# Editing a minibinder against an archaeal SCP2 domain protein

The target is an SCP2 domain-containing protein from Candidatus Marsarchaeota group 2, or possibly one domain of it: MFKSCIVNFLDCGVILLSMDSPFEILSELVGKAAQNTRLKEKTKDWNKVFQFRPTDSDPFYLVIKGGEVKLEKGSAPNAVATIIMPAGDMVQLFRGQLDAVQAFFSGKLKVEGNMFEAQSLQSLIEATR

The starting design is a 69-residue minibinder: MNYEEFRKYLKRLLKEAGPSPAYTRRMEEFGDEIIRQVEEDPSEELEERAEELMQMMIRAALKEKKKNQ

Structure prediction before any mutation:
């Protein structure tokens, strides 16, 4: 541990909110969704799992079932769609700072599985913010 | 919209917009996949969802055209 690392830690402390993981940002959106009765009503008949695979950090997934949203670490065997992109871009996506459509067609964002379900998820995220 | 008309219109917009070949390929492949999924398991809901995605693609291609002019 060097003196320059200590100074960088103080600077990183100032930047900490901008360096949040995509898991942490999505956890904030899940908390908002839990308080949103319209989103609960919209998803009351859902039983869907969405996988997220940042290319440079650990995977995680959403379970949306019966109007409830749960966020879990790791990989799920039954995801209807998998979202693959760099973690930094994924944070920007969840914050509404990155255009998902342009990211998809430019190749920053890959979708595996059901494209219509991926669209449904994006619409839900946009409505939650 | 007729799916053949969508393919022709999208191809023309992408030619006019002039994005990277990779961007053009992704657009065309995505459009073909949408059509494939709707035609293999048609439903009113899926056709409506496909129309929404096709409109999104047209808007994205038009945005590329405007940006490159």
């Amino acid at each position: 541990m060097f003196k320059s690392c200590i100074v960088n830690f103080l600077d990183c402390g100032v930047i900490l909110l901008s360096m949040d993981s995509p898991f942490e940002i999505l956890s904030e959106l899940v908390g908002k969704a839990a308080q949103n009765t319209r989103l609960k009503e919209k998803t009351k008949d859902w039983n869907k799992v969405f996988q997220f695979r940042p290319t440079d950090s650990d995977p995680f997934y959403l379970v949306i079932k019966g109007g409830e949203v749960k966020l879990e670490k790791g990989s799920a065997p039954n995801a209807v769609a998998t979202i693959i992109m760099p973690a930094g871009d994924m944070v920007q996506l969840f914050r509404g700072q990155l255009d998902a459509v342009q990211a998809f067609f430019s190749g920053k964002l890959k979708v595996e599985g059901n494209m219509f379900e991926a669209q449904s998820l994006q619409s839900l995220i946009e409505a939650t913010r | 919209m007729n799916y053949e008309e969508f393919r022709k219109y999208l191809k023309r917009l992408l030619k006019e917009a002039g994005p990277s070949p990779a961007y053009t390929r992704r657009m065309e492949e995505f459009g073909d996949e949408i059509i494939r999924q709707v035609e293999e398991d048609p439903s009113e809901e899926l056709e409506e969802r496909a129309e929404e995605l096709m409109q999104m693609m047209i808007r994205a291609a038009l945005k590329e055209k405007k940006k490159n002019q």

The site is mostly helical, with hydrophobic target residues (Val101, Phe104, Phe105, Met115, Phe116) alongside polar ones (Asp99, Gln102, Ser106, Gln119, Ser120). The binder meets it with its second and third helices. Every residue numbered 99 or above belongs to the target.

All structures and binding outcomes here come from computation, not experiment. Each step makes one edit to the best design so far, called the template.

## Step 1: p.Met27Trp

What happens when tryptophan replaces Met27 in the binder's second helix? Predicted binding is far weaker, and the template stays as it is. Met27 rests against target Phe105, whereas the edited binder cannot be placed reliably on the target. The rigid double ring may be too bulky for a space that a flexible methionine fits.

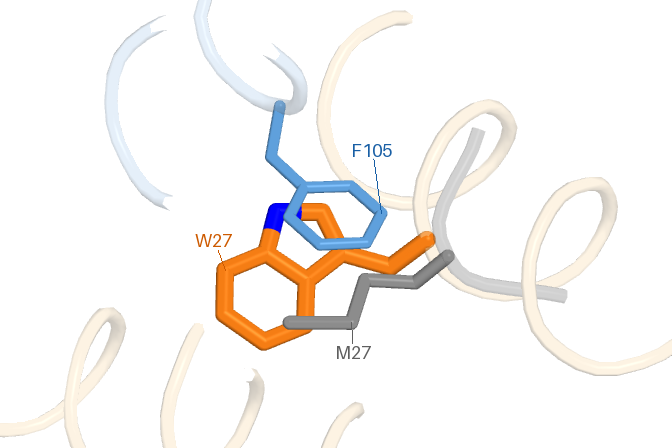
The p.Met27Trp edit beside target Phe105, with the old side chain in gray, the new one in orange and the target in blue. Each close-up shows one of several predicted models, with close polar atoms joined by dashes; some don't hold up in repeat predictions, and the text doesn't count them.

## Step 2: p.Met27Glu

How does glutamate fare at the same position? Predicted affinity is much lower, so Met27 stays. Glu27 still reaches target Phe105, but burying a charge against an aromatic ring is probably costly. Binder Phe30 loses Phe105, Met56 loses Val101, and Arg26 loses its hydrogen bond to the Ser106 backbone. New hydrogen bonds from binder Gln37 to the Gly113 and Met115 backbones apparently do not compensate.

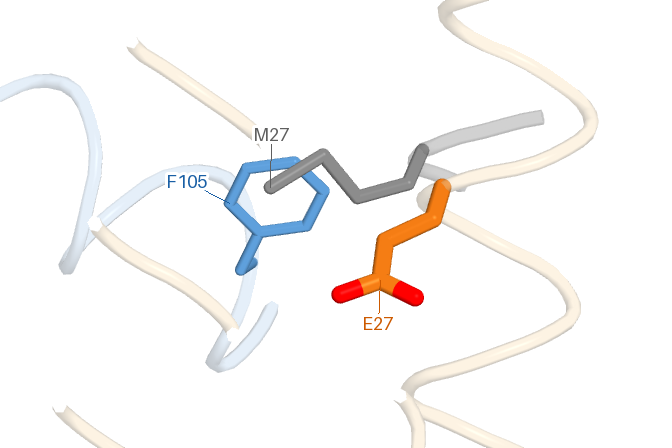
The p.Met27Glu edit next to target Phe105.

## Step 3: p.Glu33Pro

What does proline do in place of Glu33, further along the second helix? It is predicted to impair binding severely and is dropped. Glu33 lies against target Met115, but with proline no dependable bound arrangement emerges. Proline lacks the backbone NH that a helix uses for hydrogen bonding, so it may distort this part of the binding face.

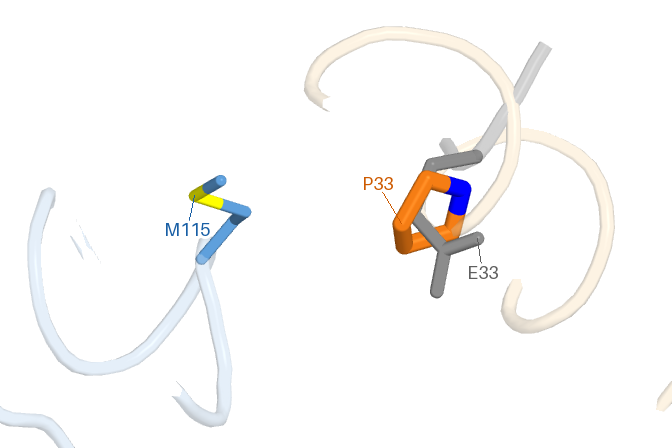
The p.Glu33Pro edit with target Met115.

## Step 4: p.Leu53Asn

What if Leu53, in the binder's third helix, becomes asparagine? Predicted affinity is higher, and this design becomes the template. Leucine leans on target Phe116 and Gln119, while asparagine makes a hydrogen bond to Gln119, plausibly a better match for that residue's amide.

Elsewhere, binder Tyr23 settles against Gln102, and the backbone of binder Ala60 gains a hydrogen bond to the same residue. In exchange, Glu33 leaves Met115, and binder Arg49 loses its hydrogen bonds to Ser120 and the Phe116 backbone.

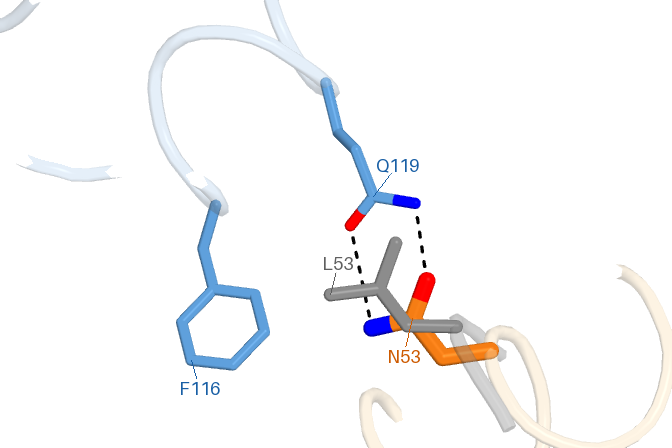
The p.Leu53Asn edit near target Phe116 and Gln119.

## Step 5: p.Arg49Lys

Does it matter if lysine replaces Arg49 in the third helix? Predicted binding is about the same, and the template keeps arginine. Both side chains lie against target Phe116, and both are long and positively charged, which may explain why they serve equally well.

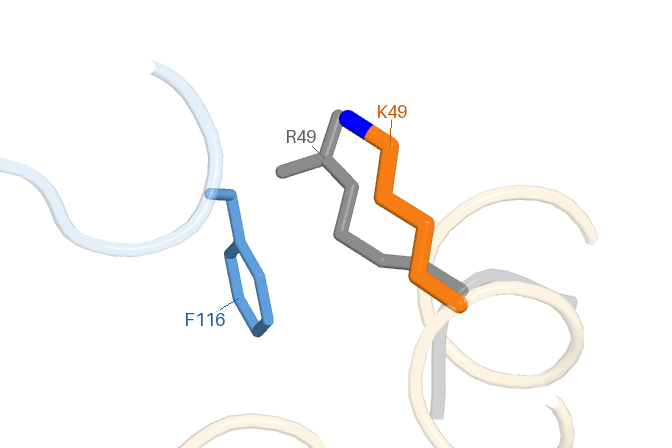
The p.Arg49Lys edit beside target Phe116.

## Step 6: p.Met27Ala

What follows from trimming binder Met27 to alanine? The result is expected to be a far weaker binder and is set aside. Methionine reaches target Phe105, while the alanine variant has no trustworthy placement. Taken with tryptophan and glutamate, this suggests that the position needs a nonpolar side chain of intermediate size.

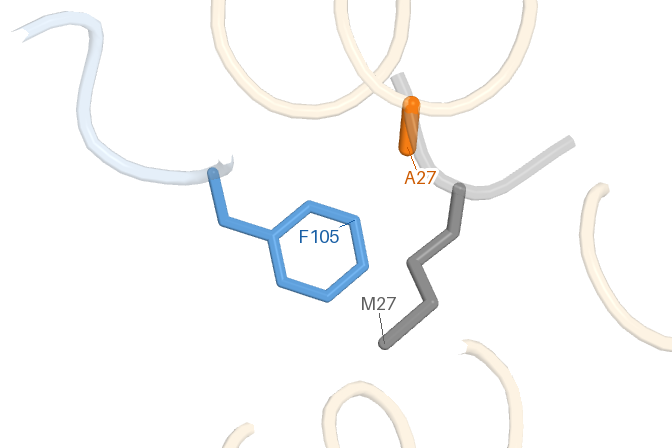
The p.Met27Ala edit with target Phe105.

## Step 7: p.Asn53Glu

How does glutamate compare with the binder's new Asn53? Predicted binding is weaker, so asparagine remains. Glu53 touches target Phe116 and Gln119 but lacks the hydrogen bond to Gln119. Binder Arg49 regains its earlier hydrogen bonds, and Tyr23 no longer nestles against Gln102. The pattern resembles that of leucine, which suggests that asparagine's short, neutral amide is the better fit.

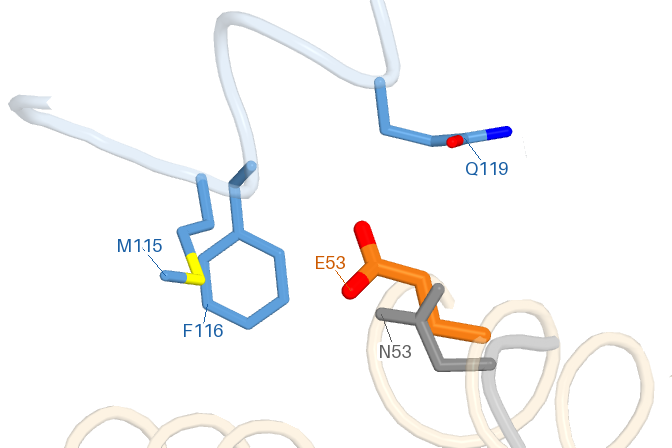
The p.Asn53Glu edit among target Met115, Phe116 and Gln119.

## Step 8: p.Tyr23Trp

What is the effect of exchanging Tyr23, in the second helix, for tryptophan? The edit is predicted to weaken binding greatly and is not kept. Tyrosine hydrogen-bonds to target Gln102 and fits against Gln102, Phe105 and Ser106. Tryptophan retains only Phe105. The binder also loses the hydrogen bonds from Arg26 to Ser106 and from Ala60 to Gln102, although those of Arg49 return. The larger ring, with no hydroxyl, seems to disrupt a polar network.

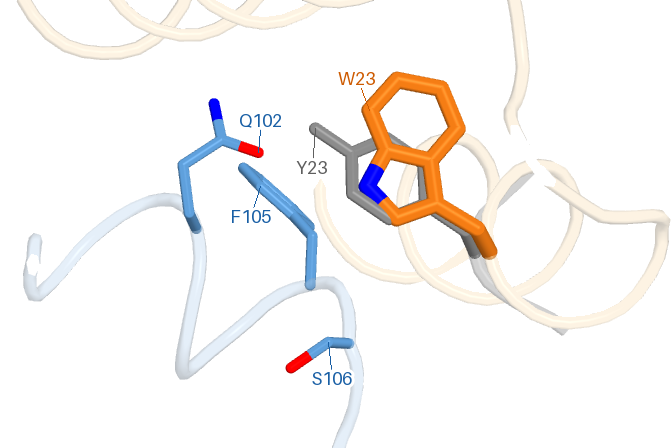
The p.Tyr23Trp edit with target Gln102, Phe105 and Ser106.

## Step 9: p.Met56Tyr

And if tyrosine takes the place of Met56 in the third helix? Predicted affinity is far lower, leaving the template unchanged. Met56 sits against target Val101 and Phe105, but the tyrosine variant yields no reliable complex. A stiff ring with a polar tip may be unable to follow this hydrophobic surface as methionine does.

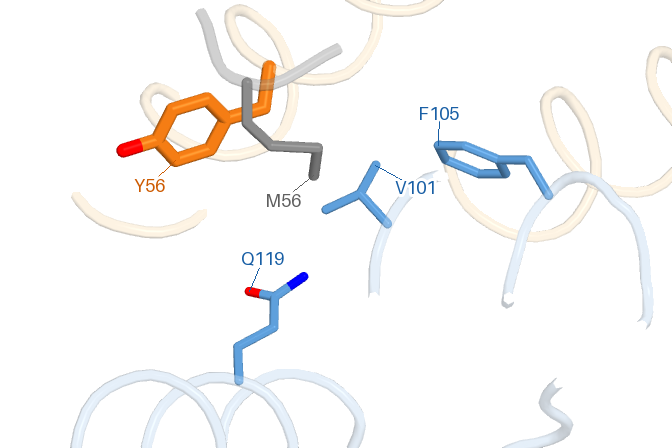
The p.Met56Tyr edit near target Val101, Phe105 and Gln119.

## Step 10: p.Ile34Trp

What comes of putting tryptophan at Ile34 in the second helix? Predicted affinity is essentially unchanged, and the edit is not carried forward. Ile34 has no consistent target contact in this template, whereas Trp34 reaches Phe116. Binder Val38 also meets Phe116 and Arg49 bonds to Ser120, while Tyr23 loses Ser106. Added contacts do not necessarily mean stronger predicted binding.

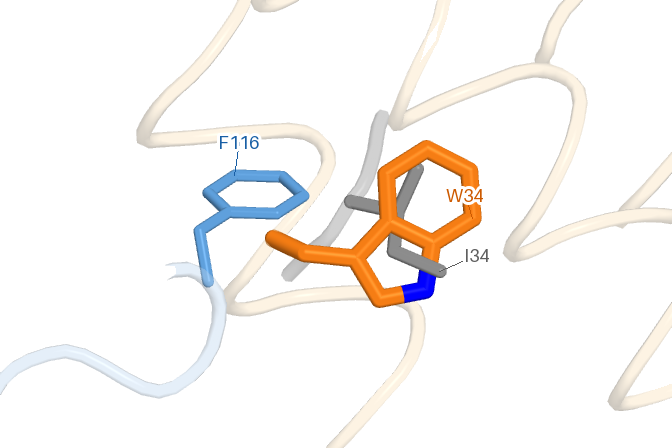
The p.Ile34Trp edit beside target Phe116.

## Step 11: p.Ala22Gly

How does the design respond when Ala22, in the second helix, becomes glycine? The edit is predicted to strengthen binding, and it joins Asn53 in the template. Both residues only graze target Phe105, so the contacts do not explain the gain.

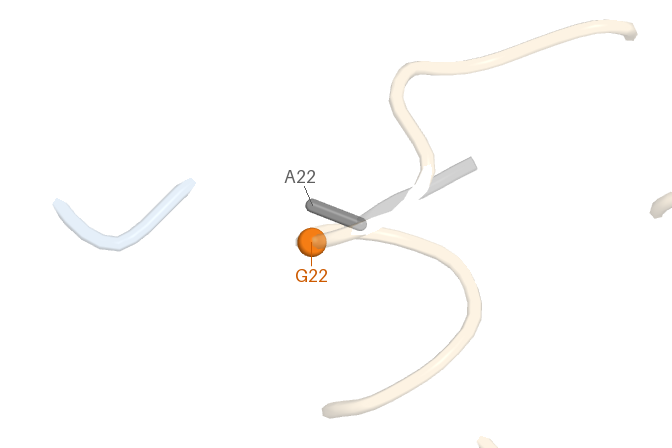
The p.Ala22Gly edit, with no target residue close enough to be drawn.

## Step 12: p.Tyr23Ala

What about alanine in place of binder Tyr23? Predicted binding is much weaker, and tyrosine stays. Alanine merely brushes target Phe105 and gives up both the Gln102 hydrogen bond and the Ser106 contact. Binder Ala60 loses its bond to Gln102, and Lys63 its salt bridge to Asp99, while new contacts form at Met115 and Gly113. With both a larger and a smaller replacement faring badly, tyrosine's combination of ring and hydroxyl appears to anchor this region.

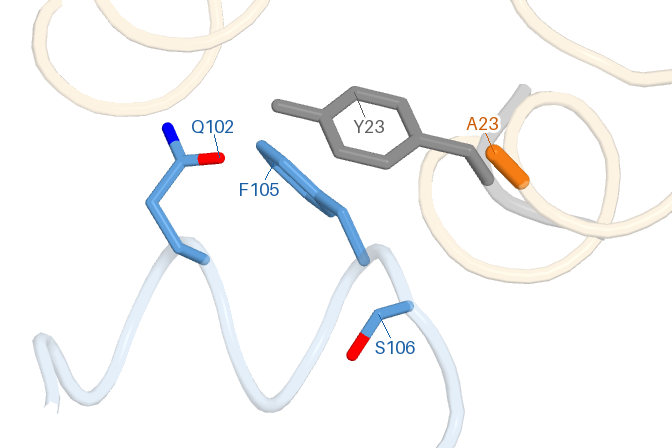
The p.Tyr23Ala edit near target Gln102, Phe105 and Ser106.

## Step 13: p.Arg49Ala

Does shortening binder Arg49 to alanine make a difference? Predicted affinity is lower, so the template retains arginine. Neither residue holds a steady contact with the target in this comparison, which leaves the drop unexplained by contacts. Since lysine is tolerated, the loss of positive charge is one possible cause.

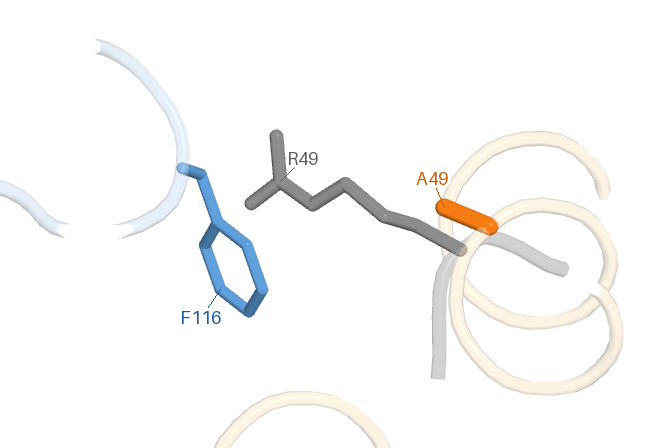
The p.Arg49Ala edit with target Phe116.

## Step 14: p.Phe30Leu

How does leucine do in place of Phe30 in the second helix? It is predicted to impair binding sharply and is discarded. Phenylalanine spans target Phe104, Phe105, Met115 and Phe116, but leucine reaches only Phe105 and Met115. Binder Leu46 and Asn53 pick up Phe116, and Ala60 picks up Phe105, yet these additions seem a poor substitute for a broad ring in the hydrophobic cluster.

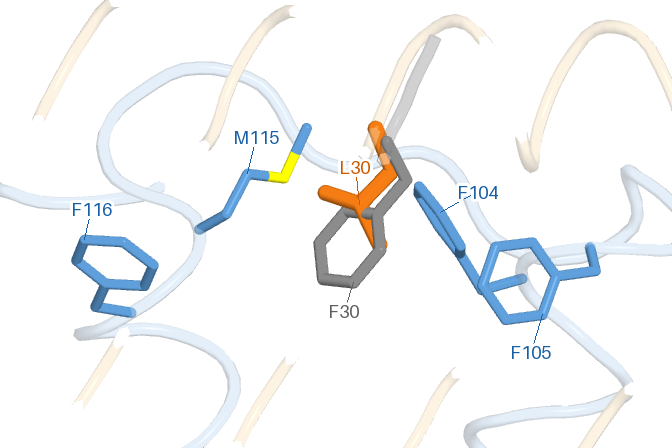
The p.Phe30Leu edit among target Phe104, Phe105, Met115 and Phe116.

## Step 15: p.Arg49Leu

What happens with leucine at binder position 49? This variant is expected to be a weaker binder, and Arg49 stays. Leu49 meets target Phe116, which arginine does not steadily do in this template, and binder Leu46 meets it too. Leucine and alanine both fall short where lysine does not, so charge may matter more here than hydrophobic contact.

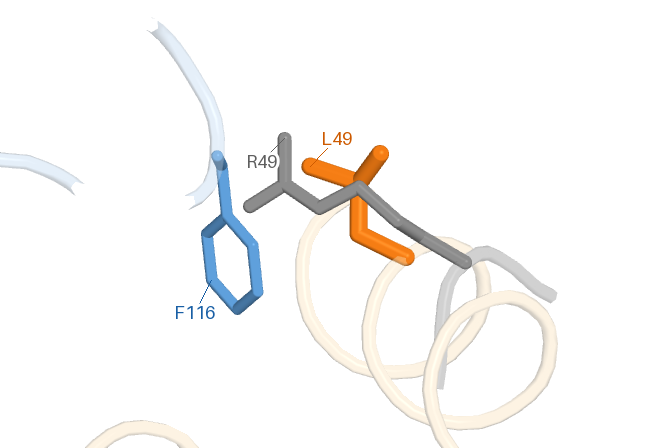
The p.Arg49Leu edit next to target Phe116.

## Step 16: p.Phe30Trp

What if binder Phe30 becomes tryptophan? Predicted binding is stronger, and Trp30 enters the template alongside Gly22 and Asn53. It keeps target Phe105, Met115 and Phe116 but gives up Phe104. Binder Leu46 gains contact with Phe116 as Gln37 loses it. The wider ring may cover its remaining hydrophobic partners more fully.

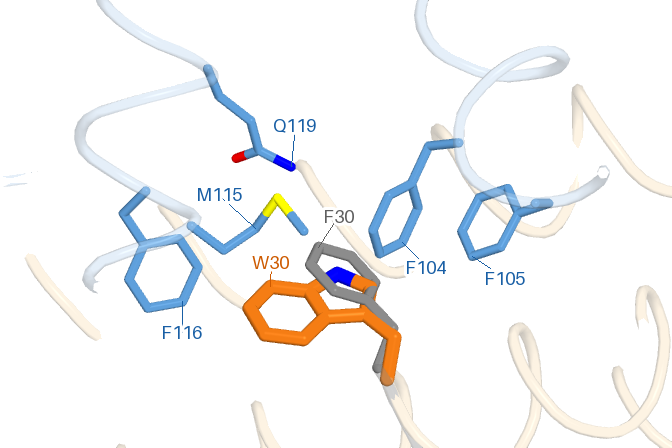
The p.Phe30Trp edit with target Phe104, Phe105, Met115, Phe116 and Gln119.

## Step 17: p.Trp30Gln

How does glutamine compare with the binder's Trp30? Predicted affinity is far lower, so tryptophan remains. Gln30 holds on to target Phe105 but loses Met115 and Phe116. Binder Met56 also loses Phe105, although Gln37 returns to Phe116. A smaller, polar side chain probably leaves this hydrophobic patch poorly covered.

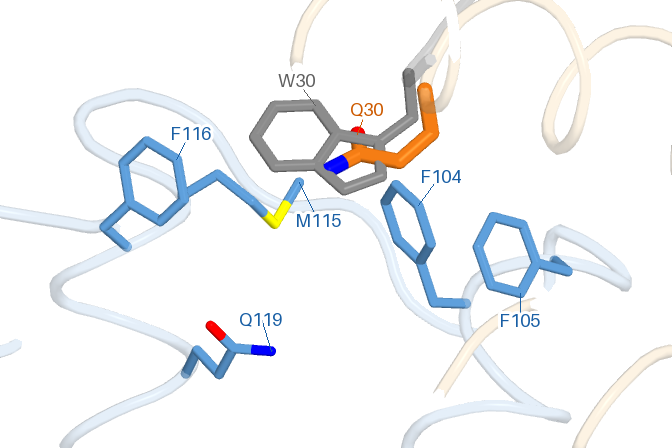
The p.Trp30Gln edit among target Phe104, Phe105, Met115, Phe116 and Gln119.

## The design with p.Ala22Gly, p.Phe30Trp and p.Leu53Asn

The best design overall comes from step 16 and carries these three edits. Its predicted binding is far stronger than that of the starting design, and its interface is modelled with confidence.

Its sequence is: MNYEEFRKYLKRLLKEAGPSPGYTRRMEEWGDEIIRQVEEDPSEELEERAEENMQMMIRAALKEKKKNQ

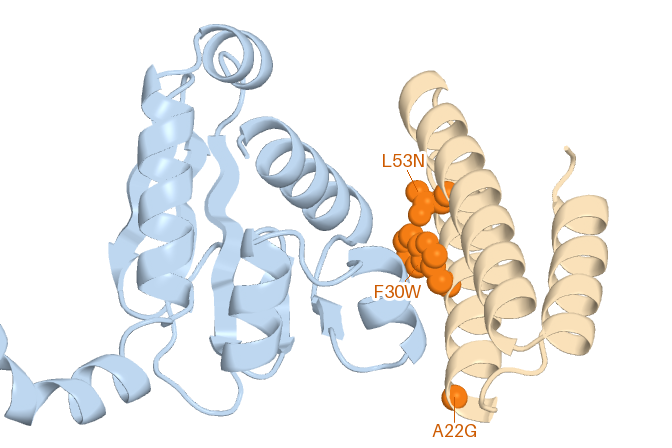
The whole final complex, with the target in pale blue, the binder in pale orange and the side chains that differ from the start as orange spheres.

## What this target wants from a binder

The predictions favor close hydrophobic cover of target Phe105, Met115 and Phe116. Binder position 30 does best with a large aromatic side chain: tryptophan leads phenylalanine, and leucine and glutamine fall far behind. Methionine is preferred over every replacement tried at positions 27 and 56, where it joins Met57 around Phe105.

Around that core, they favor specific polar partners. Binder Tyr23 and the Ala60 backbone bond to Gln102, and Asn53 bonds to Gln119. Arg26 bonds to the target backbone and Lys63 pairs with Asp99, though neither is tested by an edit. A positive side chain is favored at position 49, and glycine over alanine at 22, for reasons the contacts do not show.

The computed results argue against proline at position 33, bulky rings at 27 or 56, glutamate at 27 or 53, tryptophan at 23, and cutting 23 or 27 back to alanine.